Client: What surface of the target does this binder cover?

Consultant: A largely helical face of a GAF domain-containing protein from Actinoplanes, with hydrophobic side chains bordered by charged ones. The minibinder lays its second and third helices across it.

Client: The target sequence is: MMPGSQGAMPVDQNALATSLENLSAAGLSHDRRGLEERLDQVLTAARDMIEVDGVGLMLLDDAGALRVAGASVPAGMALEQAQLRLDCGPGIDCVRGNETVTVTDLAASEDYAPVWEELKGGEAPVRAVVSVPVLVTGSVAGTLNALRSRPQRWDDDSVRAVEAYAEVISVLLRLGATAQR

The starting binder, 63 residues long, is: RRRRFRRLSSRSRRKYFMVFRIVYEFFLEALHDDDGDDDPDEGRELEMLFEEFIRIMDRLFFR

Predicted starting complex, target first:
């Protein structure tokens, strides 16, 4: 019985490679699962490289509705779910406008006050957000959100890094679509 | 690009290889599942997508 099937482990490259090999050896053949695992790994890498508290990903489904595709920490999941329930937030505006949206502090935002009201009672609630579009073949497919539990003025280098990771996610989505044909 | 790669810190090189491996292994899976002997356009699409990925990595790790 392999112990890695039950718990979260610190990420390092050797442990990650071993986990991927173990899943392959178990004969789990789920194309959708392969994409989900790659997305989770890229989201974790993005969080660590950009040095943010978390990242979240929302994707449009076939009906054009946004759905949460992943979140690296509980506060990120709460942010994504609040935006969807309220139909309000930087990620929502990012998708609708096909443009990057930055928020220095949700607690001080007039535009996103309903989101802050829903989040403020939680543990380490999200304060700062940068939401970037995820594009597939020139069309918006979703949004990648980087977040911190404290105010953050987002410099251009950080925004460009989040945008570049959104492009990596676009590559993964296109590869996943190719594999399903 | 090899000269630029050696100018990265050890931490940045590890992050580069971690992201590269994640995506590259998925490319290998796509190539393995590709019935490209019947559809040459699909193989070219994968090549163009891989080149796009390399350009993204360049922007992410090299200015």
């Amino acid at each position: 019985m392999m112990p890695g099937s039950q718990g979260a482990m610190p990420v390092d490259q050797n442990a990650l490679a071993t986990s991927l090999e173990n899943l392959s050896a178990a004969g789990l053949s789920h194309d959708r699962r392969g994409l989900e695992e790659r997305l989770d790994q890229v989201l974790t890498a993005a969080r660590d490289m950009i040095e943010v508290d978390g990242v979240g990903l929302m994707l449009l489904d076939d009906a054009g509705a946004l759905r949460v595709a992943g979140a690296s920490v509980p506060a990120g999941m709460a942010l994504e779910q609040a935006q969807l329930r309220l139909d309000c937030g930087p990620g929502i505006d990012c998708v609708r406008g096909n443009e990057t949206v930055t928020v220095t502090d949700l607690a001080a935002s007039e535009d996103y006050a309903p989101v802050w009201e829903e989040l403020k009672g939680g543990e380490a609630p999200v304060r700062a957000v940068v939401s970037v579009p995820v594009l597939v073949t020139g069309s918006v497919a979703g949004t990648l959100n980087a977040l911190r539990s404290r105010p953050q003025r987002w410099d251009d280098d950080s925004v460009r890094a989040v945008e570049a990771y959104a492009e990596v996610i676009s590559v993964l989505l296109r590869l996943g679509a190719t594999a399903q044909r | 690009r090899r000269r630029r790669f050696r100018r990265l810190s050890s931490r940045s090189r590890r992050k580069y290889f971690m992201v590269f491996r994640i995506v590259y292994e998925f490319f290998l899976e796509a190539l393995h599942d590709d019935d490209g002997d019947d559809d040459p356009d699909e193989g070219r699409e994968l090549e163009m997508l891989f080149e796009e990925f390399i350009r993204i990595m360049d922007r992410l790790f090299f200015r």

Consultant: All the structures and binding outcomes here come from computed models of the pair, not from measurement.

Client: The binder's F53, in helix 3, rests on the target's V171. Would F53→I be a gain or a loss for binding?

Consultant: A predicted loss. The variant cannot be placed reliably, perhaps because the shorter, branched isoleucine fails to fill the ring's space.

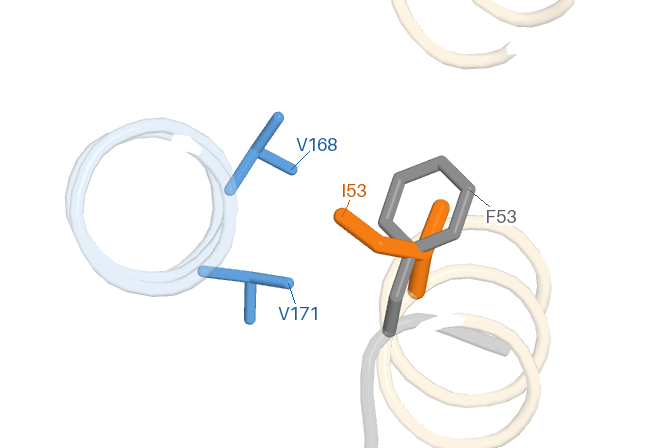
F53→I near the target's V168 and V171, with the old side chain gray, the new one orange and target residues blue. These views use one predicted model apiece and draw its polar contacts as dashes; only those that persist from model to model count as bonds in the text.

Client: The binder's V19, in helix 2, grazes the target's A45 and Y165. Is binding lower or higher after V19→W?

Consultant: Higher, in the prediction, so this becomes the running best. Tryptophan meets the target's V42, A45, M49, Y165 and V168, plausibly using a patch that valine hardly engages. The binder also repositions: its R11 and K15 pair with the target's E51, while its I22 and V23 lose contacts.

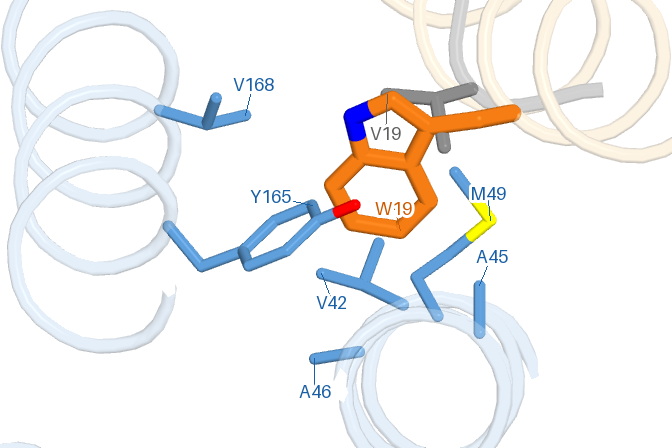
V19→W among the target's V42, A45, M49, Y165 and V168.

Client: The binder's S12 has no lasting contact with the target. Would you expect S12→R to loosen the hold?

Consultant: No, the modelled hold is essentially unchanged. Arginine finds no partner either, and serine stays.

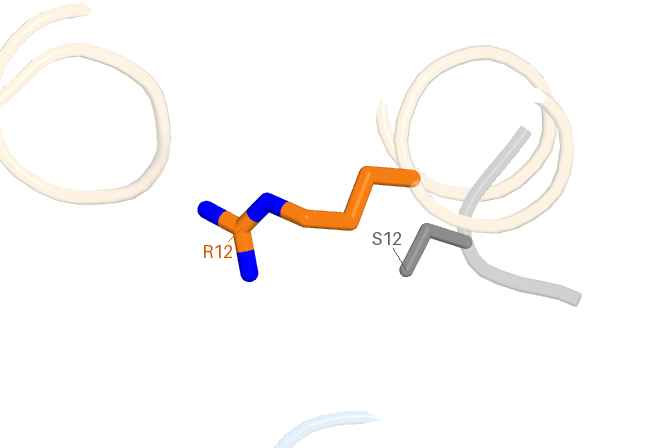
S12→R, with no target residue close enough to draw.

Client: The binder's last residue, R63, sits near the like charge of the target's R160. Is R63→I a gain or a loss?

Consultant: A large predicted loss, with no dependable bound arrangement. Removing a repulsion would ordinarily help, so the contacts don't explain this.

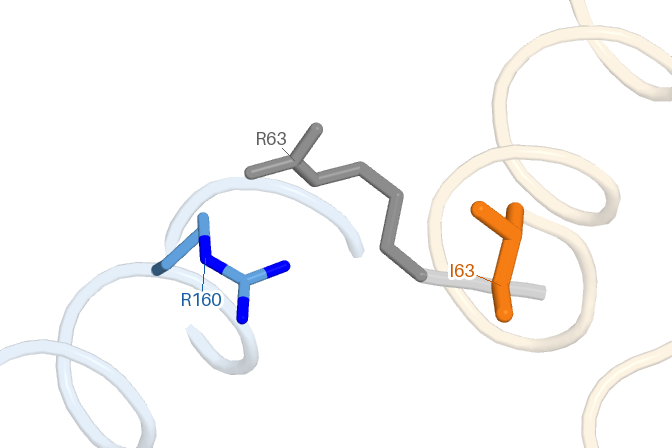
R63→I beside the target's R160, with the variant overlaid on the earlier pose.

Client: The binder's A30 touches the target's L175, and its L49 touches V171, R174 and L175. Is binding lower or higher after A30→L + L49→I?

Consultant: Predicted binding is higher, and both mutations join W19 in the running best. L30 reaches the target's A179 as well as L175, while I49 keeps R174 and L175 but leaves V171. The binder resettles, its I22 regaining the target's R38 and Q41. Wider hydrophobic coverage may help, but neither mutation can be credited alone.

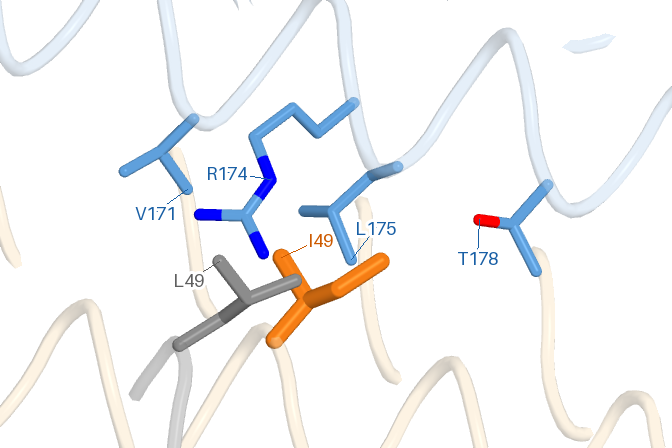
L49→I beside the target's V171, R174, L175 and T178.

Client: The binder's L30 now lies against the target's L175 and A179, and its I56 against E167. Would L30→F + I56→Q loosen the hold?

Consultant: Yes, sharply, in the model, which finds no convincing complex. The ring may crowd its site, or glutamine may give up useful nonpolar contact; the two effects can't be separated.

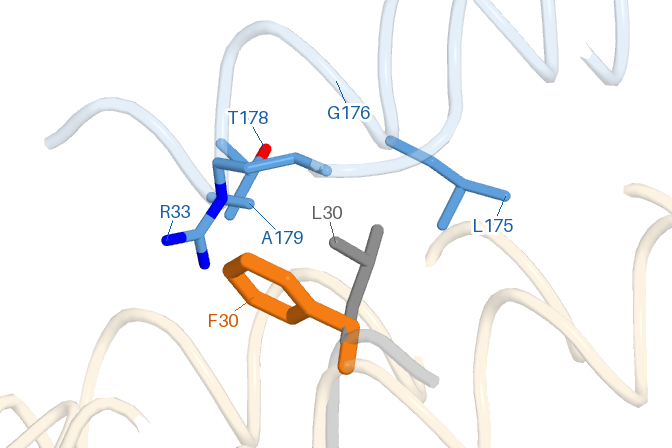
L30→F near the target's L175, G176 and A179, with the variant overlaid on the earlier pose.

Client: The binder's S12 still has no stable partner. On the current running best, is S12→R a gain or a loss?

Consultant: A predicted loss this time. Arginine remains unengaged and the binder's W19 picks up the target's M49, neither of which explains the drop. A mutation's effect can evidently depend on its background.

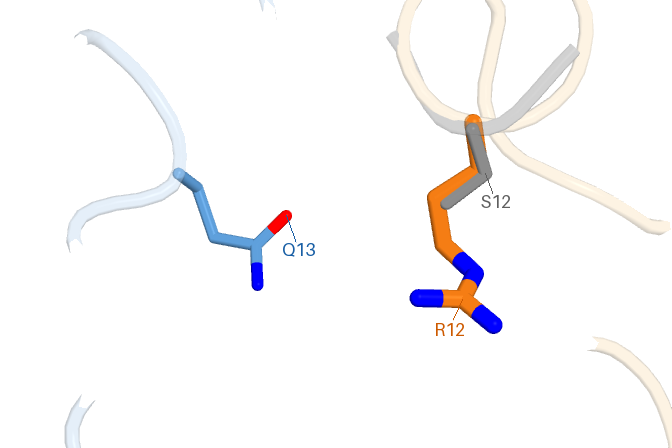
S12→R near the target's Q13, with the old binder overlaid on the new pose.

Client: The binder's R11 brushes the target's D48, M49 and E51. Is binding lower or higher after R11→K?

Consultant: Neither; it is computed to be about the same. Lysine leans on the target's M49 and preserves the positive charge, which may suffice at this acidic edge. R11 stays.

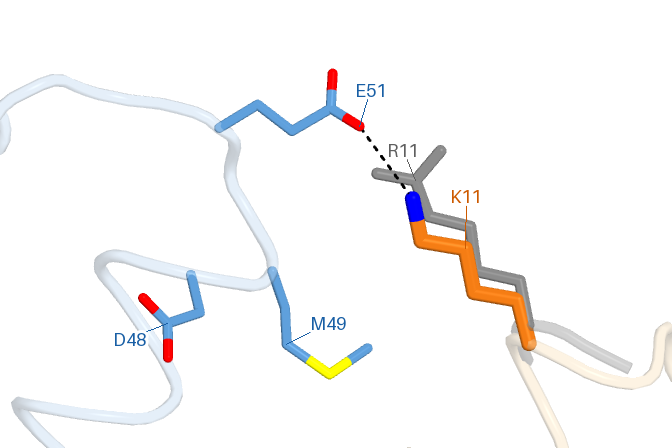
R11→K near the target's D48, M49 and E51.

Client: Back to the binder's F53, against the target's V171. Would you expect F53→Y to loosen the hold?

Consultant: Yes, greatly, and the prediction gives no trustworthy placement. The added hydroxyl probably lacks room or a partner among the target's valines. Together with the isoleucine result, this suggests both shape and nonpolar character matter.

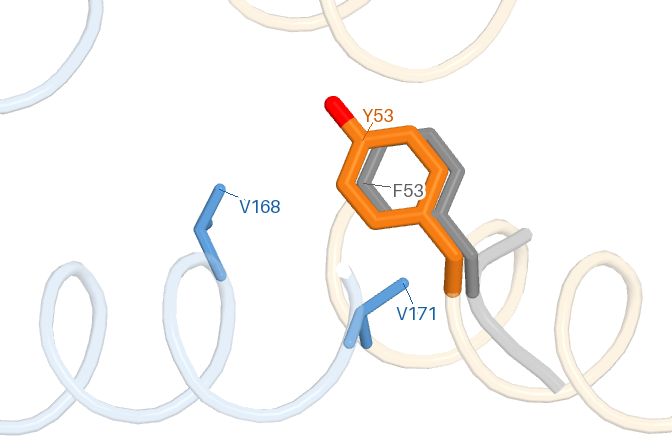
F53→Y beside the target's V168 and V171.

Client: The binder's R14 only skims the target's M49. Gain or loss for R14→I?

Consultant: A large predicted loss. Isoleucine makes no persistent contact, the binder's M18 leaves the target's A45, and its W19 trades A164 for V42. Those small changes don't account for so large a drop.

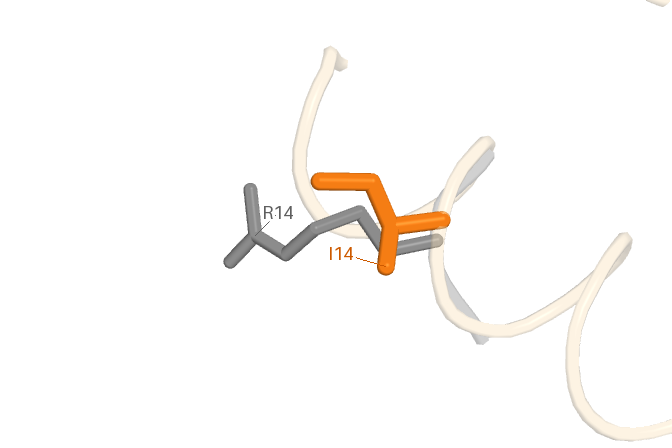
R14→I, with the old binder overlaid on the new pose and no target residue close enough to draw.

Client: The binder's E25 forms a salt bridge with the target's R38. Is binding lower or higher after E25→W?

Consultant: Much lower, as modelled, and the binder's position becomes uncertain. Tryptophan removes the negative charge facing that arginine and adds bulk, either of which could hurt.

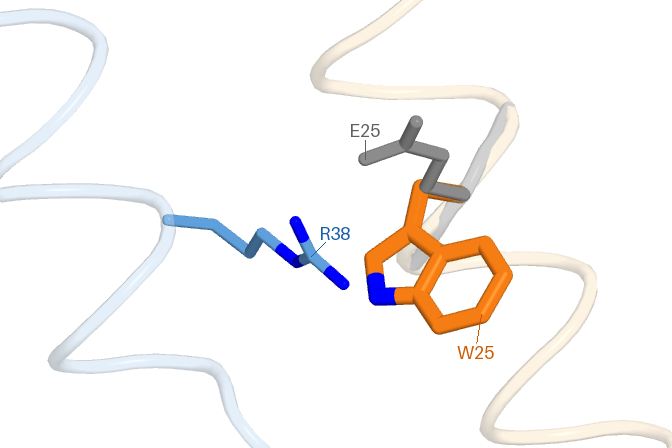
E25→W beside the target's R38, with the variant overlaid on the earlier pose.

Client: The binder's E29, a helical turn along, also pairs with the target's R38. Would E29→A loosen the hold?

Consultant: Yes, it is predicted to loosen. Alanine cannot form the salt bridge, the binder moves, and its V23 leaves the target's L172. The arginine seems best served by both glutamates.

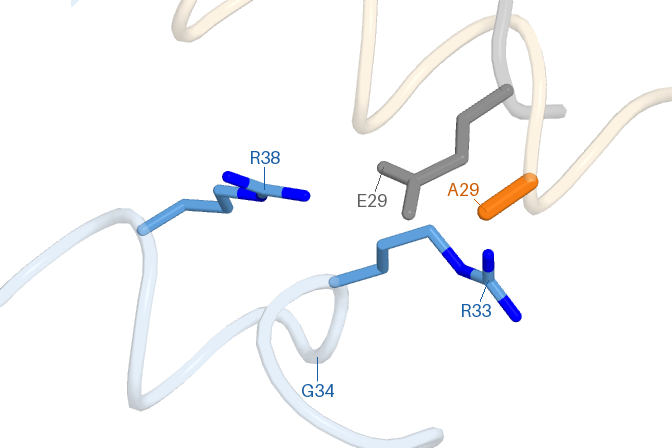
E29→A near the target's R33, G34 and R38.

Client: The binder's F26 nestles among the target's G34, L35, R38, L172, L175 and G176, and its F53 meets V171. Is F26→W + F53→W a gain or a loss?

Consultant: A heavy predicted loss, with no well-defined complex. The larger rings may overfill sites suited to phenylalanine, though either mutation could be responsible.

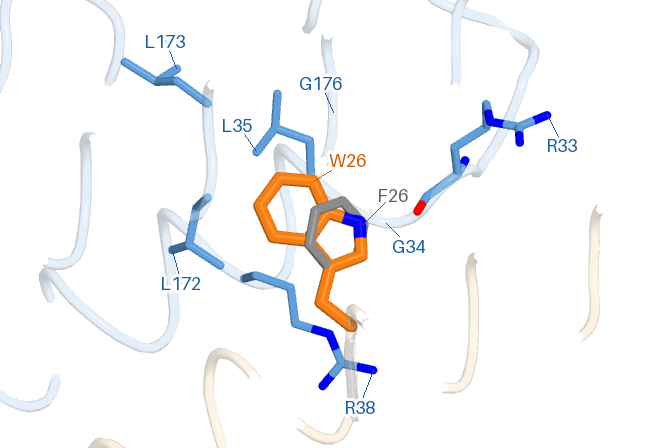
F26→W among the target's G34, L35, R38, L172 and G176, with the variant overlaid on the earlier pose.

Client: The binder's R14 lightly touches the target's M49, and its I22 lies against R38, Q41 and V42. Is binding lower or higher after R14→K + I22→T?

Consultant: Far lower in the prediction, and the arrangement is unreliable. Threonine offers less hydrophobic surface, but position 14 is sensitive by itself, so the blame stays unassigned.

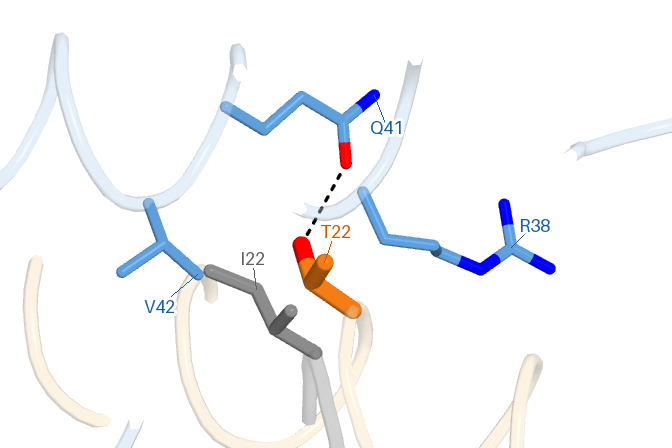
I22→T beside the target's R38, Q41 and V42.

Client: The binder's F27 contacts the target's L175. Would you expect F27→S to loosen the hold?

Consultant: Yes, severely, with no credible fit in the model. Small, polar serine probably leaves that leucine uncovered and may weaken the packing between the binder's own helices.

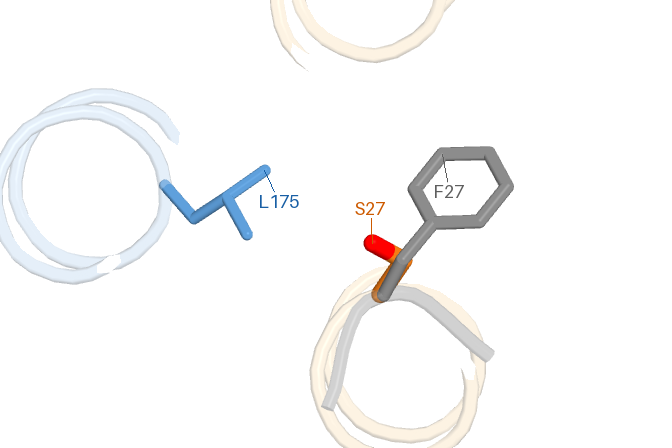
F27→S beside the target's L175.

Client: The binder's W19 currently rests on the target's A164, Y165 and V168. Is W19→T a gain or a loss?

Consultant: A large predicted gain, and T19 enters the running best. Threonine sits against the target's Y165 and hydrogen-bonds to it. The binder's F53 now reaches V168, its I49 reaches V171 and its K15 pairs with E51, although its M18 and V23 lose contacts. Threonine is about valine's size, so the hydroxyl likely matters. Tryptophan's spread may beat valine's weak contact, yet a compact hydrogen-bonding residue seems better still, perhaps letting helix 3 settle closer.

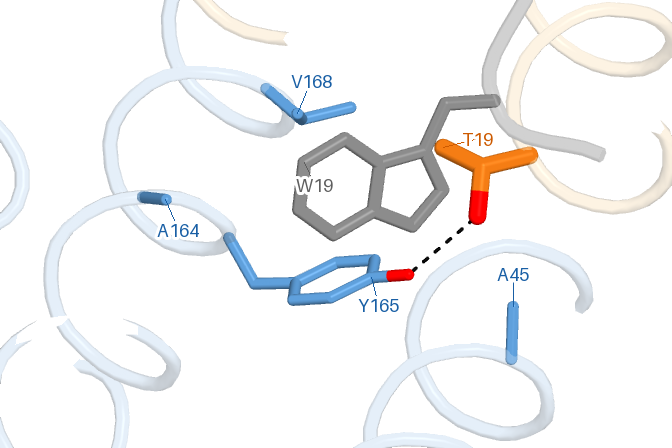
W19→T near the target's A45, A164, Y165 and V168.

Client: The binder's I56 touches the target's A164 and E167. Is binding lower or higher after I56→Y?

Consultant: Much lower, by prediction. Tyrosine keeps both neighbors, but the binder is displaced: the K15, I49 and F53 contacts just gained disappear, while its T19 picks up the target's V168. The ring probably props helix 3 away from the surface.

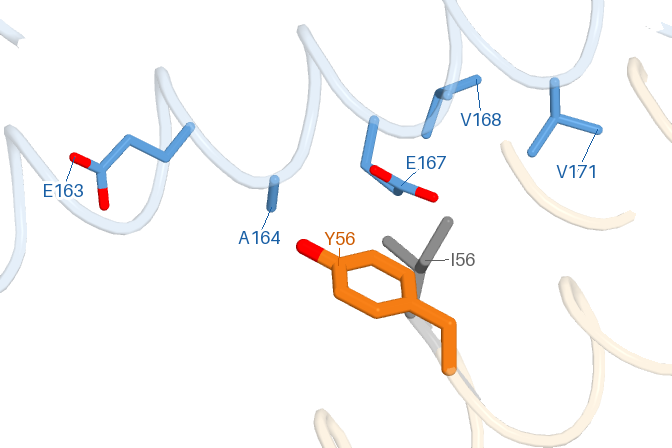
I56→Y near the target's E163, A164, E167, V168 and V171.

Client: Which design comes out best overall?

Consultant: The one carrying V19→T + A30→L + L49→I. It is predicted to bind far better than the start, with a confidently modelled interface.

Its sequence is: RRRRFRRLSSRSRRKYFMTFRIVYEFFLELLHDDDGDDDPDEGRELEMIFEEFIRIMDRLFFR

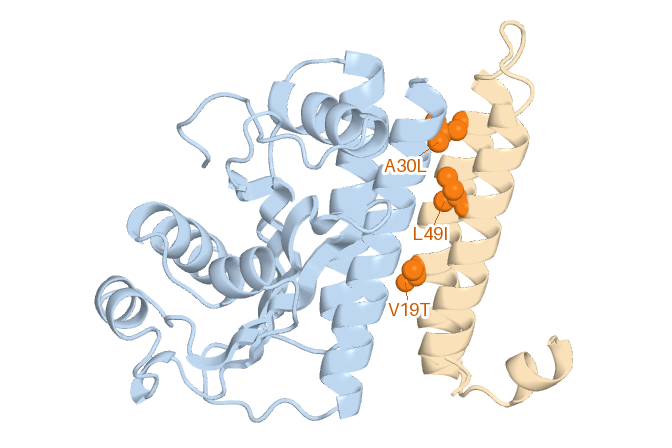
The final complex, with the target pale blue, the binder pale orange and side chains that differ from the start as orange spheres.

Client: So what does this target want from a binder?

Consultant: The predictions favor closely fitted hydrophobic side chains along the target's helices. On the binder, that means phenylalanine at 26 between the target's L35 and L172, phenylalanine at 53 over V168 and V171, and isoleucine at 56 by A164. The binder's F27 is worth keeping, and its L30 and I49 are favored as a pair around the target's L175. The binder's I22, L46, L60 and F61 extend the coverage, though none is tested alone. At 19, the preference is a small side chain that hydrogen-bonds to the target's Y165.

Around the rim, the models favor complementary charges, especially the binder's E25 and E29 against the target's R38. The binder's K15, E45, E52 and R59 also pair with the target's E51, R181, R174 and E167, respectively, although those positions go untested.

The predictions argue against tyrosine at 53 or 56, isoleucine at 53, serine at 27, and removing either glutamate facing the target's R38. They also disfavor isoleucine in place of the binder's R14 or R63, however dispensable those arginines look from their contacts.